# Minibinder mutants against a Cytobacillus DUF4037 domain-containing protein

Target sequence: MEKQVLLASLQSGIPLVGKDLFKGLRRQMDGYPTELTIYLIKEYKEVTNSWHSRYGLLERNDWYLLQQVLFSVEKNILILLFALNKEFIQHPGFKWLRKSVNALKVKPSNFLERLEKVHIGQLTMRDLQELEKLLVETYRLIERAYPEIDLNEVKQKSKLTRPKNNKQS

Starting binder: HTPEEREAAGLRRVRLIAAILLYQFIQLSHADDDEAEEIVRKIRKALRELQEIAEKSNSPAVRARARTVRSLAQQLLDAYERSQ

Predicted starting complex, target first:
Amino acid sequence: MEKQVLLASLQSGIPLVGKDLFKGLRRQMDGYPTELTIYLIKEYKEVTNSWHSRYGLLERNDWYLLQQVLFSVEKNILILLFALNKEFIQHPGFKWLRKSVNALKVKPSNFLERLEKVHIGQLTMRDLQELEKLLVETYRLIERAYPEIDLNEVKQKSKLTRPKNNKQS
Amino acid sequence: HTPEEREAAGLRRVRLIAAILLYQFIQLSHADDDEAEEIVRKIRKALRELQEIAEKSNSPAVRARARTVRSLAQQLLDAYERSQ
Repeated sequence: MEKQVLLASLQSGIPLVGKDLFKGLRRQMDGYPTELTIYLIKEYKEVTNSWHSRYGLLERNDWYLLQQVLFSVEKNILILLFALNKEFIQHPGFKWLRKSVNALKVKPSNFLERLEKVHIGQLTMRDLQELEKLLVETYRLIERAYPEIDLNEVKQKSKLTRPKNNKQS
Repeated sequence: HTPEEREAAGLRRVRLIAAILLYQFIQLSHADDDEAEEIVRKIRKALRELQEIAEKSNSPAVRARARTVRSLAQQLLDAYERSQ
């Protein structure tokens, strides 16, 4: 276990200066500004290019890389959903994920159950299709809330695959 | 745009940077070494932008707010680095 600069860790440590500094910084932002939501959407709307290789990775049984790709895409989805709900992710590693996600008001229907199913048992083509659906639904929720953000290109890219080329990368 | 509109835009920008910094410090708390390096780069970029605002803005209010946010964030980053 390496060092953590968790705000809770600073709050529980000997120097309380971190707590006062954090509170001071929080006062400067005056709540969760909509511009932060927009910034995070723009920063995290694009998933890893390795997502396009997902079916090739599955077919070759490149399980370790495929799992990394899935977790990367899932992290993007979570970051987008928390930003959409104007909630900070208190644990970037997503400790207490069920509690945190259940608190989100705007999310895909049955989101957590559907996400968990991707990782139960042997990974299948249907699981990859389900994660694709969750990603597209997340983009649609963002478009509903922020029509000014053009997500058409990323939505089309999220559905693309390159089985032959991606199998060899 | 009027001086008042430019001042309001500057204050909104500094407020956004403060929110981005808070987000990054929360993320830093559970980051692995590679993630932490990237997050610290983003924090330092935000600190540089605040310094430029503090030096170049035509509004004393914007400059003062930028200095305040920069000071708070720099002290948090220093605390993080001491804990390493």

All structures and binding changes here come from a model's prediction for each variant, not from measurement.

## A19M/R65K/Y80G

A19M/R65K/Y80G gives a large predicted loss, and the model cannot place the mutant reliably. In the starting binder, A19 on helix 1 sits against target M29, P33 and L36. On helix 3, R65 hydrogen-bonds to target Q28, while Y80 has no consistent partner. Methionine may crowd the alanine's site, or glycine may loosen helix 3, but the swaps cannot be separated.

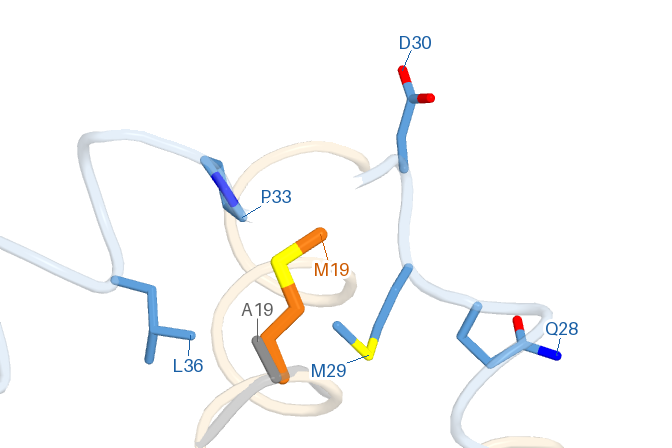
A19M near target M29, P33 and L36, with the old side chain gray, the new one orange and target residues blue. Each close-up shows one of several predicted models, with close polar atoms joined by dashes; some don't hold up in repeat predictions, and the text doesn't count them.

## R15H/A18W/H30Y

R15H/A18W/H30Y ranks far worse than the parent, still the starting binder. On helix 1, H15 keeps the arginine's hydrogen bond to the target D30 backbone but drops the one to M29. W18 adds target L25 to the alanine's partners, Q28 and M29, and Y30 rests on target P92 as histidine did. Binder L22, V69 and L72 lose packing on target F88, Q28 and L21, respectively, so the bulky tryptophan may be shifting the helices.

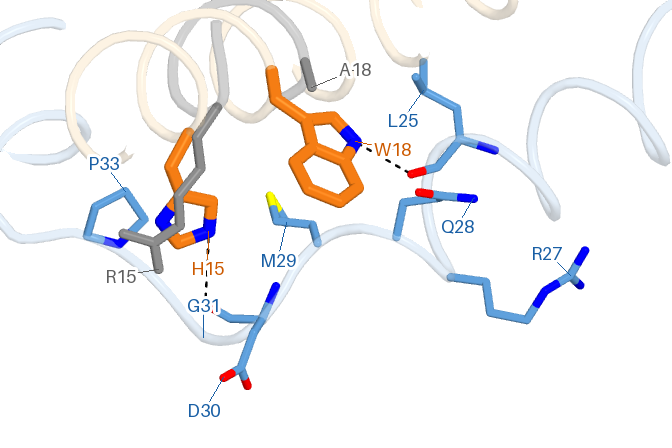
R15H and A18W beside target L25, Q28, M29, D30 and P33.

## I26Y

The predicted effect of I26Y is negative. Isoleucine on helix 1 lies against the aromatic target residues F22 and F88. Tyrosine leaves them for target L6, I89 and Q90, hydrogen-bonding to the backbone of the last two, while binder R15 loses its backbone hydrogen bonds. The new polar contacts apparently do not repay this rearrangement.

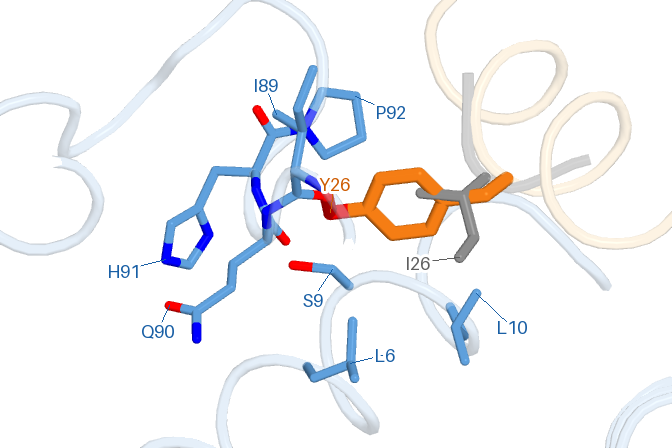
I26Y with target L6, I89 and Q90.

## Y23H

Y23H ranks better and becomes the parent. Tyrosine at this helix 1 position packs against target L40 and F88. Histidine keeps L40 and trades F88 for target Y44, which it both touches and hydrogen-bonds to. A smaller ring with polar nitrogens plausibly suits a site that offers a hydroxyl beside a hydrophobic surface. Binder R15 again loses its backbone hydrogen bonds, so these seem dispensable.

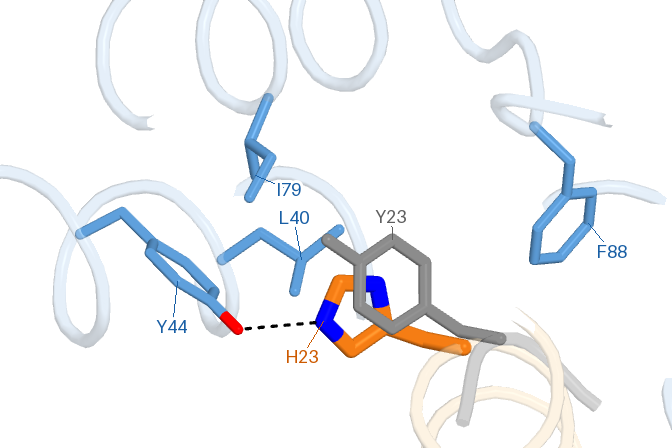
Y23H among target L40, Y44, I79 and F88.

## L16M/I26H/L76F

L16M/I26H/L76F is expected to be a much weaker binder than the parent. M16 on helix 1 adds target Y39 to the leucine's contacts with E35 and L36, and F76 on helix 3 adds target F22 to G18 and L21. H26 keeps target F22 but exchanges F88 for I89, and binder A18 leaves target Q28. A polar ring among hydrophobic residues may be costly, though no swap is isolated.

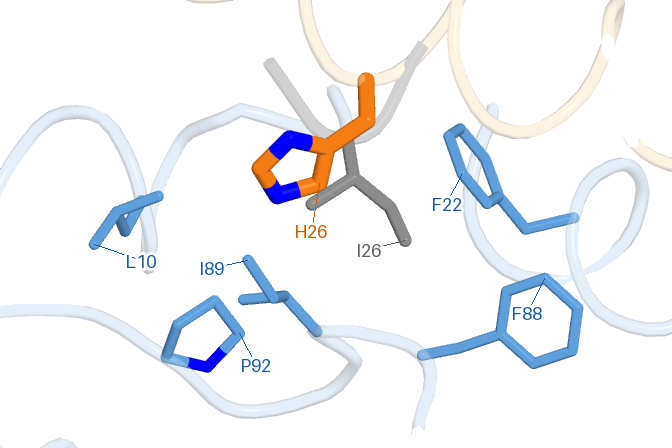
I26H near target F22, F88 and I89.

## L76V

L76V brings a predicted loss. Leucine on helix 3 covers target G18 and L21, whereas valine reaches only L21, and binder L22 also slips off target L25. Thinner packing could be responsible in this parent, as could valine's poorer fit to a helical backbone.

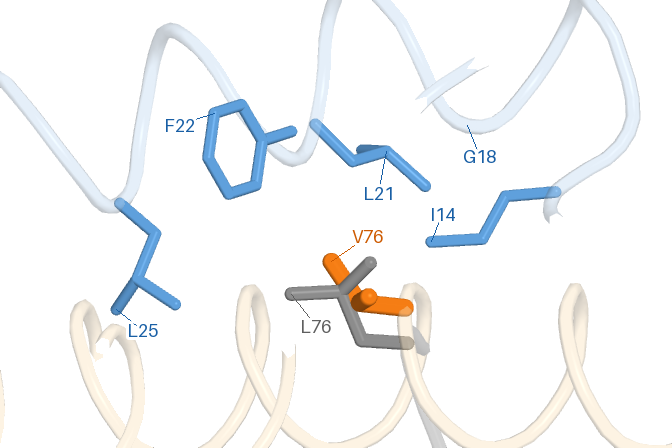
L76V facing target G18, L21, F22 and L25.

## Q27E

Q27E ranks worse. Glutamine on helix 1 only grazes target Y44, K75 and I79. Glutamate stays marginally near K75 and I79 without forming a salt bridge, and binder H23 loses its hydrogen bond and packing with target Y44. The likely cost is an unpaired charge together with the disturbed histidine.

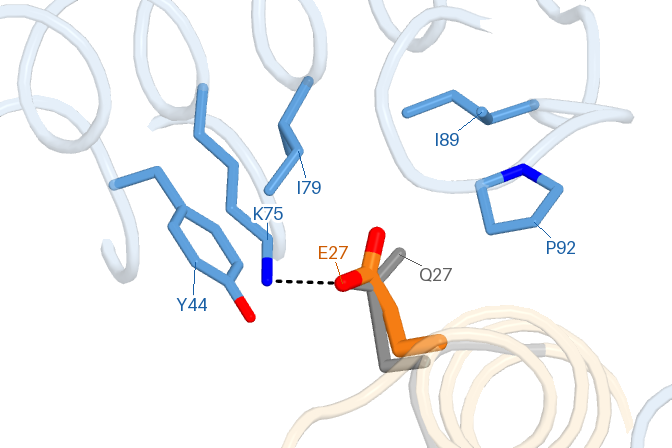
Q27E near target Y44, K75 and I79.

## Q27E/H30G/R65K

For Q27E/H30G/R65K the predicted effect is positive, and all three swaps enter the parent. This time E27 hydrogen-bonds to target Y44 and forms a salt bridge with target K75, which binder E35 gives up. G30 sheds most of the histidine's contact with target P92 and G93. On helix 3, K65 packs against target Q28 and hydrogen-bonds to its side chain and backbone, where arginine had become only a glancing neighbor.

Since Q27E alone ranks worse, the gain needs one or both companions. Removing the bulk at position 30 may let the glutamate settle, or the lysine may help independently.

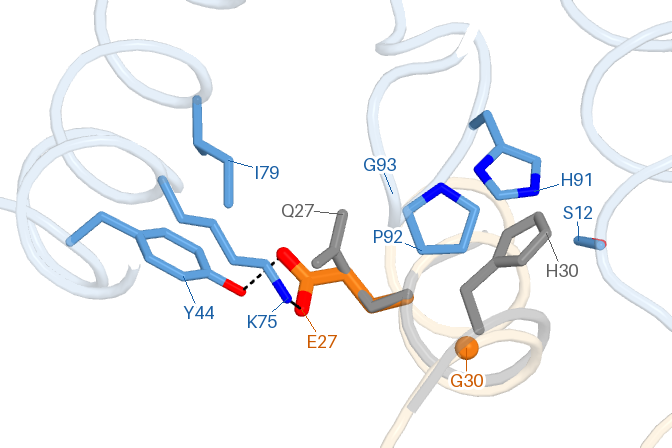
Q27E and H30G with target Y44, K75, P92 and G93.

## L16Y/F25L/E27K/Q75I

A large predicted loss follows L16Y/F25L/E27K/Q75I. K27 still touches target Y44, but the glutamate's hydrogen bond and salt bridge are gone, and a positive charge now sits near target K75. Y16 loses target L36, binder L25 moves from target L25 to F22, and I75 on helix 3 keeps the glutamine's contact with target L21. Binder H23 also loses its hydrogen bond to target Y44. Charge repulsion is a plausible contributor among the four swaps.

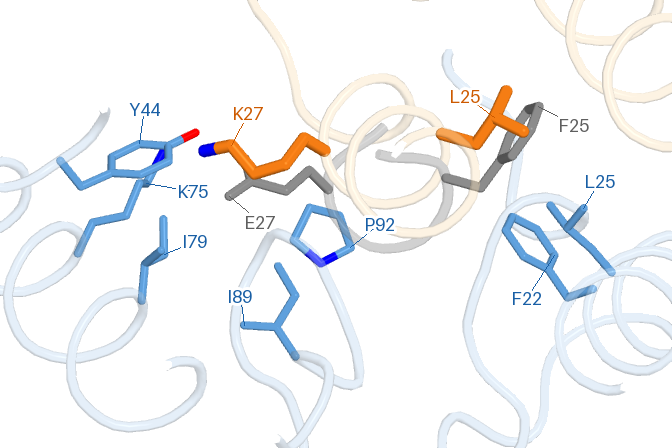
E27K and F25L with target F22, L25, Y44 and K75.

## A19V/I20D/L22W/S83D

A19V/I20D/L22W/S83D ranks far worse, with no dependable bound structure. In the parent, binder L22 nestles among target F22, L25, R26, M29 and F88, A19 meets target M29 and P33, and I20 lies on target Y39. S83 on helix 3 only brushes target P15. Enlarging two enclosed side chains and putting a charge against an aromatic ring could each disrupt the helix 1 face.

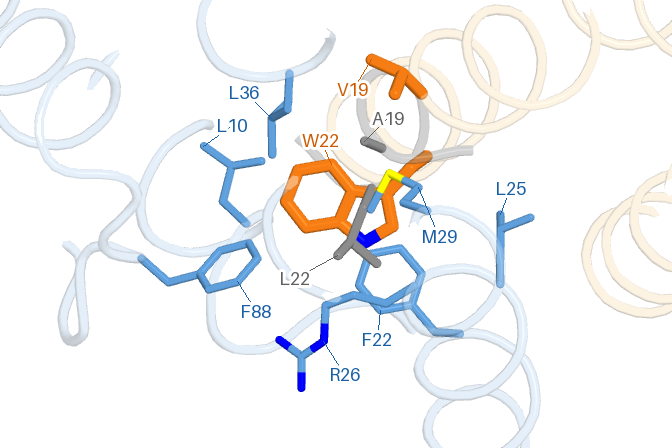
L22W and A19V near target F22, L25, M29, L36 and F88.

## R15H/I26V/E35Q

R15H/I26V/E35Q ranks about level with the parent and is not kept. H15 retains only a trace of the arginine's contact with target M29, and Q35 on helix 2 drops an already faint contact with target K75. V26 keeps target F22 and I89, trading F88 for Q90, H91 and P92. Binder A19 and H23 gain packing while E27 loses its hydrogen bond to target Y44, so the changes may cancel.

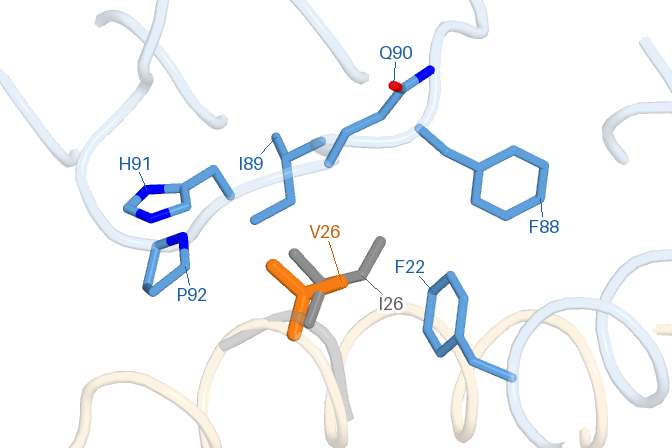
I26V beside target F22, F88 and the I89 to P92 loop.

## A79E

A79E makes no appreciable predicted difference, and the parent stands. Alanine on helix 3 scarcely reaches target P15, and glutamate only skims target V17 and L21. At this rim position the charge can probably stay in solvent.

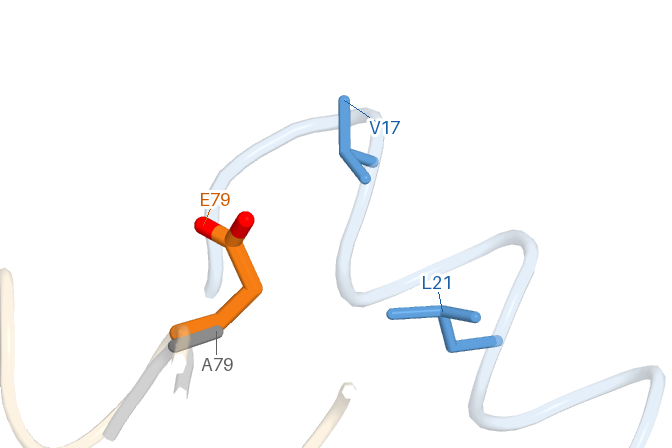
A79E near target V17 and L21.

## Q24H

Q24H yields a predicted gain and is carried forward. Glutamine on helix 1 hydrogen-bonds to target Y39, and histidine keeps that bond while also packing against the tyrosine. Nearby, binder H23 gains target I89 and E27 settles against target Y44 and K75, although K65 loses its packing on target Q28. Offering both a polar partner and a flat ring probably suits Y39.

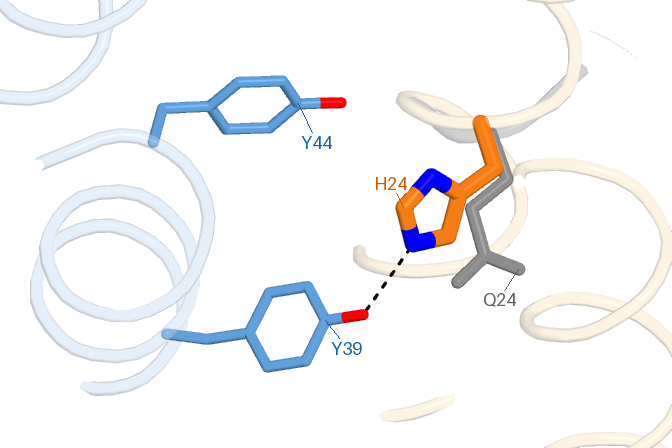
Q24H with target Y39 and Y44.

## L16H/I20Y/I26M/K42Y

The predicted effect of L16H/I20Y/I26M/K42Y is strongly negative, and the mutant's placement is uncertain. The swaps replace three aliphatic residues on helix 1: L16 against target E35 and L36, I20 against target Y39, and I26 against target F22, F88 and I89. They also remove the salt bridge from K42 on helix 2 to target E43. Without reliable new contacts, the cause remains open.

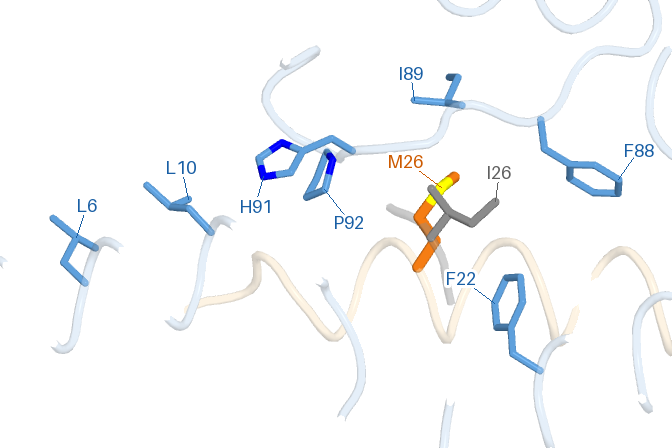
I26M near target F22, F88 and I89.

## F25L/E27M/A46F/R70H

F25L/E27M/A46F/R70H is expected to be a stronger binder and becomes the parent. M27 abandons the glutamate's polar bonds to target Y44 and K75 and lies against target P92. F46 on helix 2 reaches target Y39, which alanine did not. Binder L25 again moves from target L25 to F22, while I26 leaves target F22 and I89 and gains H91. Position 70 on helix 3 has no regular partner before or after.

New hydrophobic packing may outweigh the lost salt bridge, but no single swap can take the credit. F25L has now appeared in both a large loss and a gain.

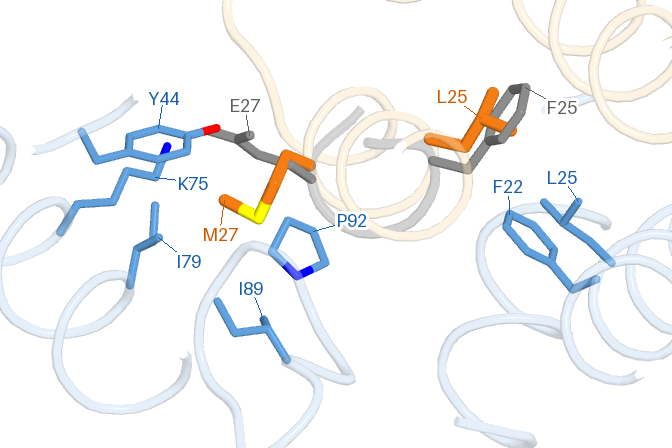
E27M and F25L with target F22, L25, Y44, K75 and P92.

## R15M/S29H/L76A

R15M/S29H/L76A leaves predicted binding about unchanged and is not adopted. M15 packs against target M29, which arginine only grazed, and H29 on helix 1 remains peripheral, near target I14, P15, F22 and P92. A76 keeps target L21 but loses G18 and F22, while binder I26 regains target F22. Such gains may offset the smaller side chain. Given the L76V result, size at position 76 does not explain the ranking by itself.

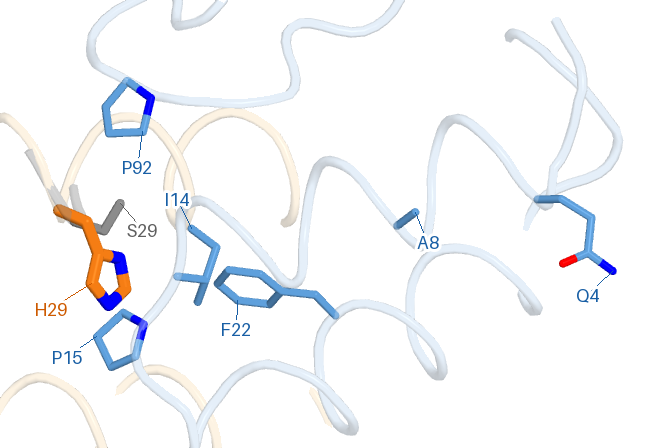
S29H near target I14, P15, F22 and P92.

## The final design

The best design carries Y23H/Q24H/F25L/Q27M/H30G/A46F/R65K/R70H. It ranks far better than the starting binder, and its interface is predicted with confidence.

Final sequence: HTPEEREAAGLRRVRLIAAILLHHLIMLSGADDDEAEEIVRKIRKFLRELQEIAEKSNSPAVRAKARTVHSLAQQLLDAYERSQ

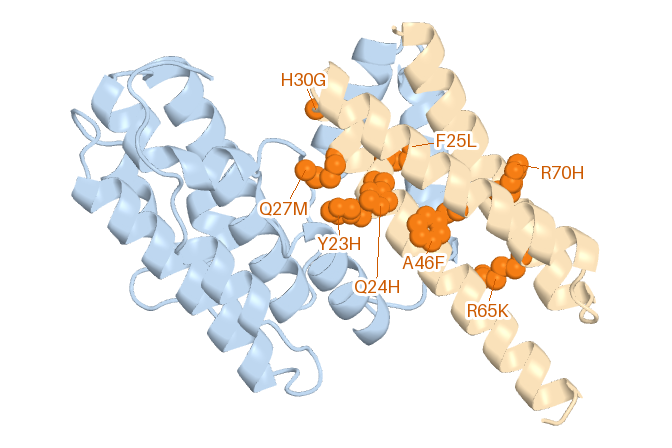
The final complex, with the target pale blue, the binder pale orange and side chains that differ from the start as orange spheres.

## What the target wants

The predictions favor a compact hydrophobic face on binder helix 1: L16 on target E35 and L36, A18 on Q28, A19 on M29 and L36, I20 on Y39, and L22 among F22, L25, M29 and F88. Every mutant altering these positions ranks far worse, though always with several swaps at once, so added bulk or charge there looks risky. Binder position 26 appears to prefer isoleucine or valine.

The clearest predicted gains come from histidines at binder positions 23 and 24, which combine packing with hydrogen bonds to target Y44 and Y39. With support only from combined swaps, the predictions also favor binder L25 against target F22, M27 against P92, F46 against Y39, a small residue at 30, and K65 hydrogen-bonding to Q28. Binder K42 and E35 supply salt bridges to target E43 and K75, while L72, Q75 and L76 cover target L21.

The predictions argue against tyrosine at binder position 26, valine at 76 and an unpaired glutamate at 27, with lysine at 27 also suspect. Extra contacts alone are a poor guide, since several mutants make new ones and still rank worse.